Engineer: The target is the DNA replication complex GINS protein PSF2 from Umbelopsis: MALPQKIQRQFSPEEIQFIAGNEFISIIPNFTLDKMEFIQTSYGPFMPPLQAQVPLWLAVALKKNRKCSIVPPNWFTKDNLQALLQNEEDHDEFAKVPFHYMEIAHMLIEVAPDEIPDIEHIRKLLKDIRECRQRKTRDLLGKVDGTRLELHNMSRMELNEIRPLFSAAFNEMTKLQFLDNQDEVME

The starting minibinder is: SGEEARRRAIARFAYINFKLLKKDLSGFSDDDMRNIVSAFKQQLILFLPDYKDLISAVFDQVMNE

Co-folded model of the target and the binder:
């Protein structure tokens, strides 16, 4: 490779935020609004103290402007991450995780640290989970029979990390995942 | 042409959505509204990077109305 690329390094917080911005997350708004209307979709109602489901990009924008509290997903707790790490350590296959879990985790830590109990423990658990899954990825790639690659339960960020090794197949897989999520917007 | 028609469709889509979101957020301060509409602009650019300049121009037009 001729030059260092951001793809070959960890994504910046801004890039992680863009990539994960279409996932949904719960917020508690501090404003009242019947709905935010777009051509093909709407979000709301926003009725404090009730939760509303919004795409991650909107949750981030609202939180940054002090318009909501973010409700972390159920899996984003010390206890659930500890259980996930244990499951990951106990089995050779990848544990089930949300497709964008690392992007969501990094964004929550950056944007809403005040809403995360035990944030330092959670940082450590996320690091340990990532390292365990990276070890599994290296072991998978070390099996060079070339006939089968098990990608079941791999997250978007993990697929991007192996992208240079399987560029043609990875590009097709990422393209299909992206189009499935965004067909209504692009039409 | 087909490319020019696609550019017009993208510009219209961005314009309408920026206008709707600006209207929806009329109860927010101008700065808060601008920041949130700008976050939507960034999402559009992520999905349509070849049209970044077009999307940005439409955003500037709507925000200056």
């Amino acid at each position: 490779m001729a030059l260092p690329q951001k793809i070959q390094r960890q994504f910046s917080p801004e890039e992680i935020q863009f990539i994960a911005g279409n996932e949904f997350i719960s917020i508690i708004p501090n404003f009242t609004l019947d709905k935010m209307e777009f051509i093909q979709t709407s979000y709301g109602p926003f009725m404090p103290p009730l939760q509303a489901q919004v795409p991650l990009w909107l949750a981030v924008a609202l939180k940054k402007n002090r318009k909501c509290s973010i409700v972390p997903p159920n899996w984003f707790t010390k206890d659930n991450l500890q259980a996930l790490l244990q499951n990951e350590e106990d089995h050779d296959e990848f544990a089930k995780v949300p497709f964008h879990y690392m992007e969501i985790a990094h964004m929550l830590i950056e944007v809403a640290p005040d809403e995360i109990p035990d944030i330092e423990h959670i940082r450590k658990l996320l690091k340990d989970i990532r390292e365990c899954r990276q070890r599994k990825t290296r072991d998978l790639l070390g099996k060079v029979d070339g006939t089968r690659l098990e990608l079941h339960n791999m997250s978007r960020m993990e697929l991007n990390e192996i992208r240079p090794l399987f560029s043609a197949a990875f590009n097709e897989m990422t393209k299909l995942q992206f189009l499935d999520n965004q067909d209504e917007v692009m039409e | 042409s087909g490319e020019e028609a696609r550019r017009r469709a993208i510009a219209r889509f961005a314009y309408i959505n920026f206008k709707l979101l600006k209207k929806d957020l009329s109860g927010f301060s101008d700065d808060d509204m601008r920041n949130i509409v700008s976050a939507f602009k960034q999402q559009l650019i992520l999905f349509l990077p070849d049209y970044k300049d077009l999307i940005s121009a439409v955003f500037d037009q709507v925000m200056n109305e």

How does it sit?

Analyst: The binder's first helix lies along a target loop, M36 to I39. Its second helix faces the target's W57, A61 and N65, and binder D32 forms a salt bridge with target K67. Every structure and outcome here is computed, with no laboratory measurement behind it.

Engineer: Take L25→I/N35→L. Binder L25 touches target M36, and N35, on the second helix, hydrogen-bonds to target N65.

Analyst: This variant scores far below the start and has no reliable pose. Leucine cannot make the side-chain hydrogen bond, which may matter, but the replacements aren't tested separately.

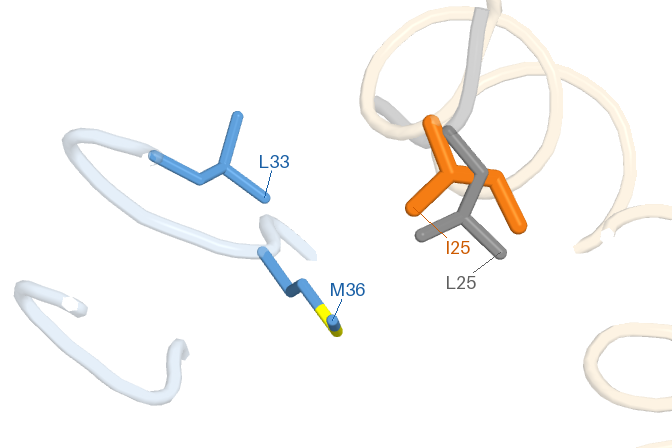
L25→I overlaid on the earlier pose near L33 and M36, with the old side chain gray, the new one orange and target residues blue. Throughout, dashed lines are the polar contacts of just the one model drawn; the description keeps to bonds found in a majority of the models.

Engineer: What about N17→F/I36→V? Binder N17 rests on target F38 and I39 and hydrogen-bonds to the I39 backbone, while I36 meets target A61.

Analyst: It ranks much lower, and its placement is uncertain. Phenylalanine has no polar group for that backbone and valine has less reach, so either could contribute.

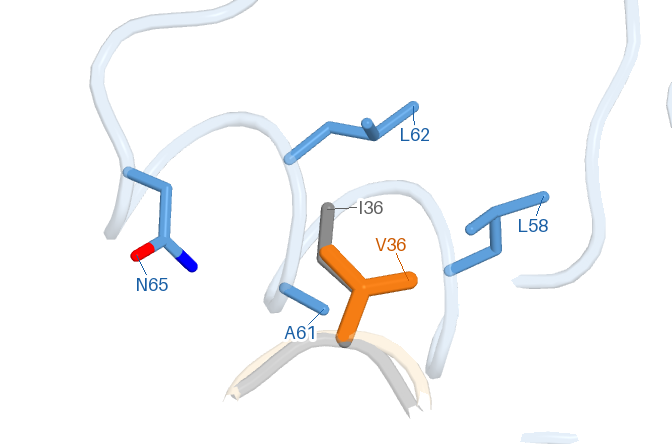
I36→V overlaid on the earlier pose beside target L58, A61, L62 and N65.

Engineer: In I16→Y/L20→R, the old isoleucine touches target I39, and the leucine covers target E37 and F38.

Analyst: That is expected to reduce affinity. The binder shifts, Y16 finds no steady partner, and R20 keeps E37 but leaves F38. Losing nonpolar cover over the loop is a plausible cause.

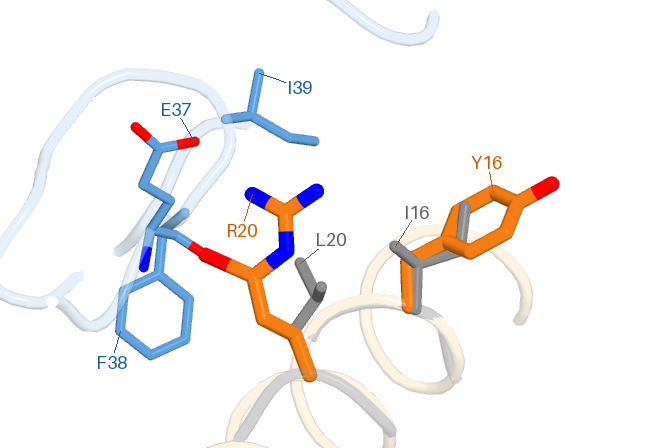
L20→R/I16→Y by target E37, F38 and I39, with the old binder overlaid on the new pose.

Engineer: And F13→M/N17→E? Both binder residues lie against target I39, where N17 has its backbone hydrogen bond.

Analyst: It scores about level, so the start remains the parent sequence. Despite a shift, M13 and E17 keep the old contacts, including the hydrogen bond, and binder L21 reaches target M36. A greasy side chain and a polar one apparently still fill the same roles.

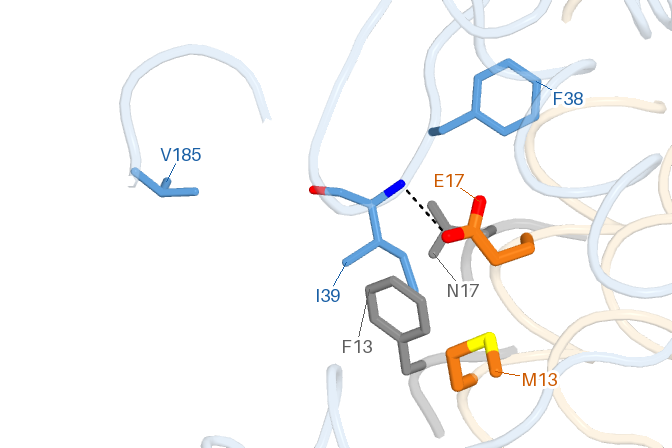
N17→E/F13→M with target F38, I39 and V185.

Engineer: How does D24→S/L25→V fare? Both old residues touch target M36, and D24 hydrogen-bonds to the target's E37 backbone.

Analyst: It ranks higher and becomes the parent sequence. S24 and V25 preserve those interactions in an adjusted pose. Binder L21 and F28 now meet M36 too, and I36 reaches target L62. Smaller side chains may let the binder settle closer, and removing a negative charge near E37 may help.

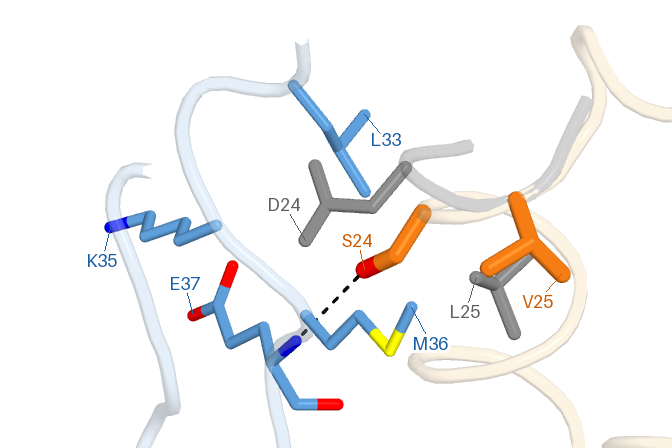
D24→S/L25→V beside target L33, K35, M36 and E37.

Engineer: Consider F13→Y/S24→D. Binder F13 sits on target I39, and S24 contacts M36 and the E37 backbone.

Analyst: This one scores below the parent sequence. Y13 stays on I39, but the pose moves and D24 has no consistent contact. Binder N17 loses its hydrogen bond, although G27 gains one to target K67. That fits a preference for serine at 24, though the tyrosine may share responsibility.

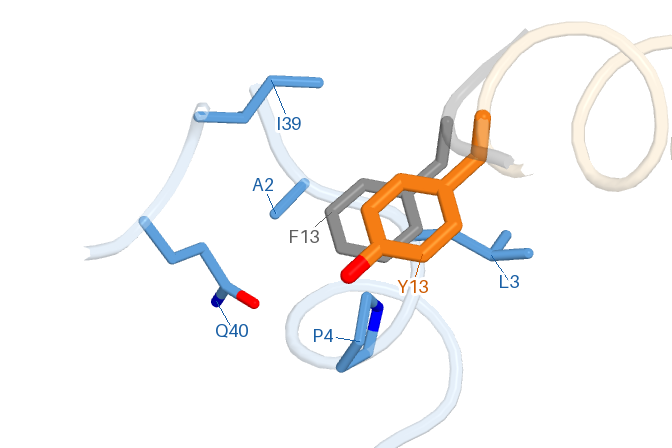
F13→Y near target I39, Q40 and A2 to P4.

Engineer: What happens with S24→K/F28→D? Besides that serine, it replaces the phenylalanine in the binder's loop, which lies against target F31, M36 and K67.

Analyst: Predicted affinity drops sharply, with no dependable pose. Aspartate probably suits the largely nonpolar patch poorly despite the nearby K67, and lysine may be too long for the serine's role.

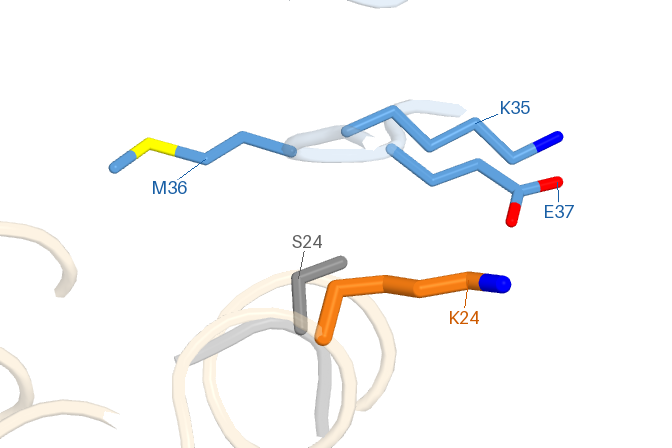
S24→K overlaid on the earlier pose by target K35, M36 and E37.

Engineer: Then L21→K/A39→K. Binder L21 touches target M36 and F38, and A39 faces target W57.

Analyst: The variant ranks far lower and cannot be placed with confidence. Both replacements would push long, charged side chains against hydrophobic surface, which is likely costly.

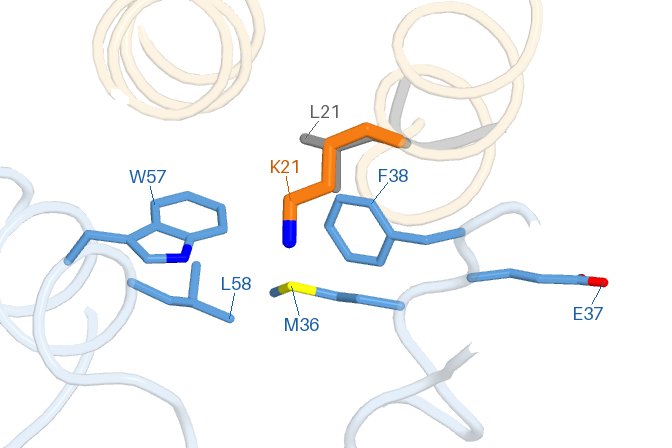
L21→K overlaid on the earlier pose among target M36, F38, W57 and L58.

Engineer: And S24→T/F40→D? The serine bonds to the target's E37 backbone, and binder F40 lies against target F38 and W57.

Analyst: It falls well below the parent sequence, without a trustworthy pose. Threonine retains a hydroxyl, so a charge against those aromatic rings is the likelier problem, though that isn't isolated.

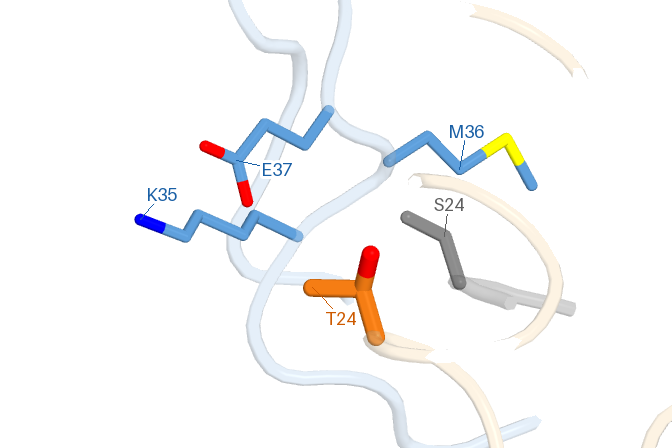
S24→T overlaid on the earlier pose next to target K35, M36 and E37.

Engineer: Take L20→Q/A39→G. In the parent sequence, L20 spans target E37, F38 and I39, and A39 touches W57.

Analyst: A large reduction in affinity is expected. Q20 keeps F38 and hydrogen-bonds to the I39 backbone, but G39 only grazes W57 and A61, and binder F28 leaves M36. The new bond seemingly cannot offset the thinner packing, and glycine may also loosen the helix.

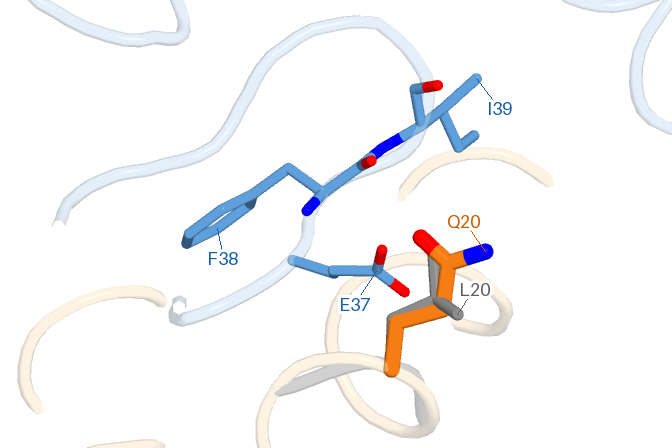
L20→Q by target E37, F38 and I39, with the old binder overlaid on the new pose.

Engineer: What of L20→Y/L44→Y? That changes the same leucine over the target loop, plus a second-helix leucine with no regular target contact.

Analyst: It scores much lower. Y20 touches M36, E37 and F38 and bonds to the E37 backbone, while Y44 stays unengaged. The binder moves, bringing its L46 to target E14 and Q17, but F13 and I16 leave I39 and binder N17 loses its hydrogen bond. The added bulk may lever the first helix away from I39.

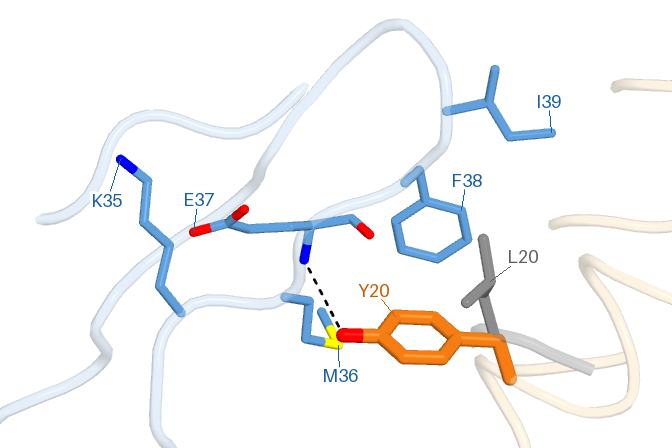
L20→Y along target residues K35 to I39.

Engineer: How about N17→F/L20→R together? Both old residues cover target F38 and I39, with N17 bonded to the backbone.

Analyst: This ranks far beneath the parent sequence, and no convincing pose emerges. Each replacement has appeared in another lower-ranking variant, which suggests the loop favors a polar partner at 17 and nonpolar cover at 20.

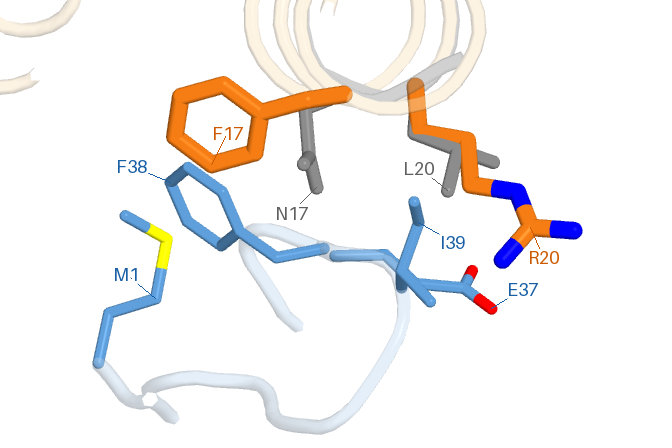
L20→R/N17→F overlaid on the earlier pose near target E37, F38 and I39.

Engineer: And L21→F/F40→L? Binder L21 contacts target M36 and F38, and F40 contacts F38 and W57.

Analyst: It is expected to enhance affinity, and it becomes the parent sequence. In a shifted pose, F21 keeps both partners, extends to W57 and L58, and makes a backbone-to-backbone hydrogen bond with E37. L40 retains F38 and W57. Binder I36 gains N65, while N17 leaves F38 and F47 leaves target E15. The smaller residue at 40 may make room for the ring at 21, so the gain belongs to the pair.

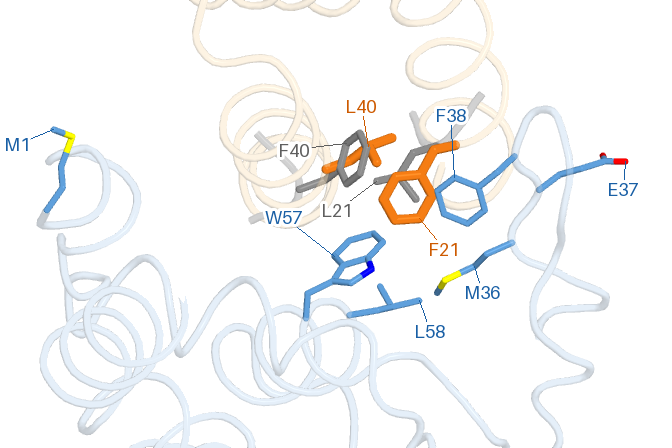
L21→F/F40→L among target M36, E37, F38, W57 and L58.

Engineer: Consider F13→R/I36→E. Binder F13 rests on target I39, and I36 on target L62 and N65.

Analyst: The variant scores far lower, with its pose unresolved. Each replacement puts a charge against an aliphatic side chain, probably shedding water without adequate compensation.

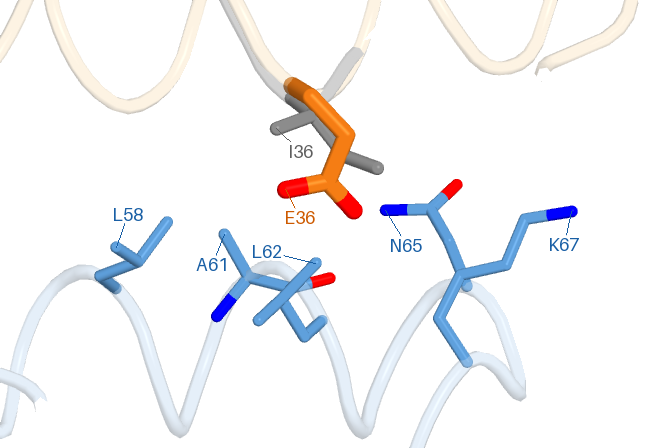
I36→E overlaid on the earlier pose near target L58, A61, L62, N65 and K67.

Engineer: What about F21→M/L40→E? Binder F21 touches target M36, F38, W57 and L58 and bonds to E37, while L40 touches F38 and W57.

Analyst: It ranks much lower. M21 retains only F38 and E40 only W57, and the backbone bonds from binder N17 and S24 disappear too. Added contacts with target N65 and A61 don't compensate. Weakening the hydrophobic center likely unsettles the neighboring hydrogen bonds.

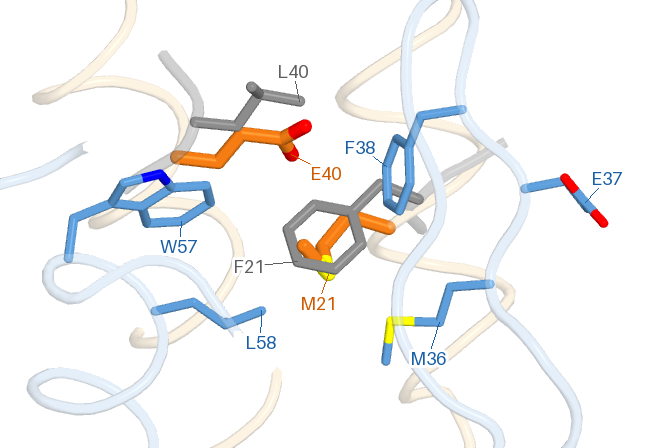
F21→M/L40→E with target M36, E37, F38, W57 and L58.

Engineer: Which design comes out best overall?

Analyst: The one carrying L21→F/D24→S/L25→V/F40→L. It scores far above the start and has a confidently predicted interface: SGEEARRRAIARFAYINFKLFKKSVSGFSDDDMRNIVSALKQQLILFLPDYKDLISAVFDQVMNE

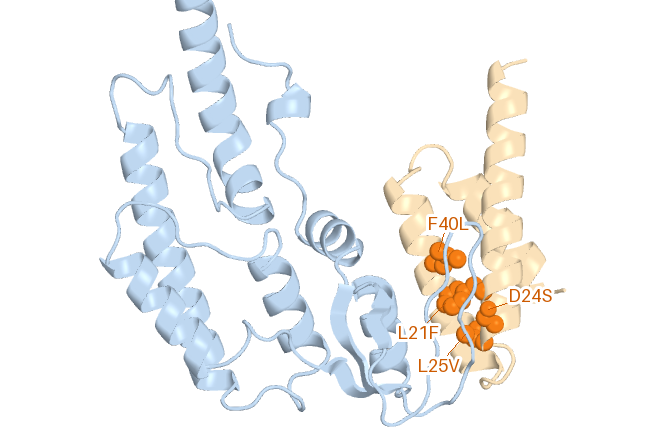
The whole final complex, with the target pale blue, the binder pale orange and side chains that differ from the start as orange spheres.

Engineer: So what does this target want from a binder?

Analyst: The predictions favor hydrophobic packing on target M36, F38, W57 and L58, centered on binder F21 paired with L40. Around them, they favor nonpolar residues at binder positions 13, 16, 20, 28 and 36, with a small alanine at 39 and valine at 25. Polar partners suit the target's exposed loop backbone: asparagine or possibly glutamate at 17 for I39, and serine at 24 for E37. Binder D32 and N35 pair with target K67 and N65.

They disfavor charges on the nonpolar patches, glycine at 39, and large or polar substitutes for L20. Since every replacement comes paired with another, these preferences for single positions remain inferences.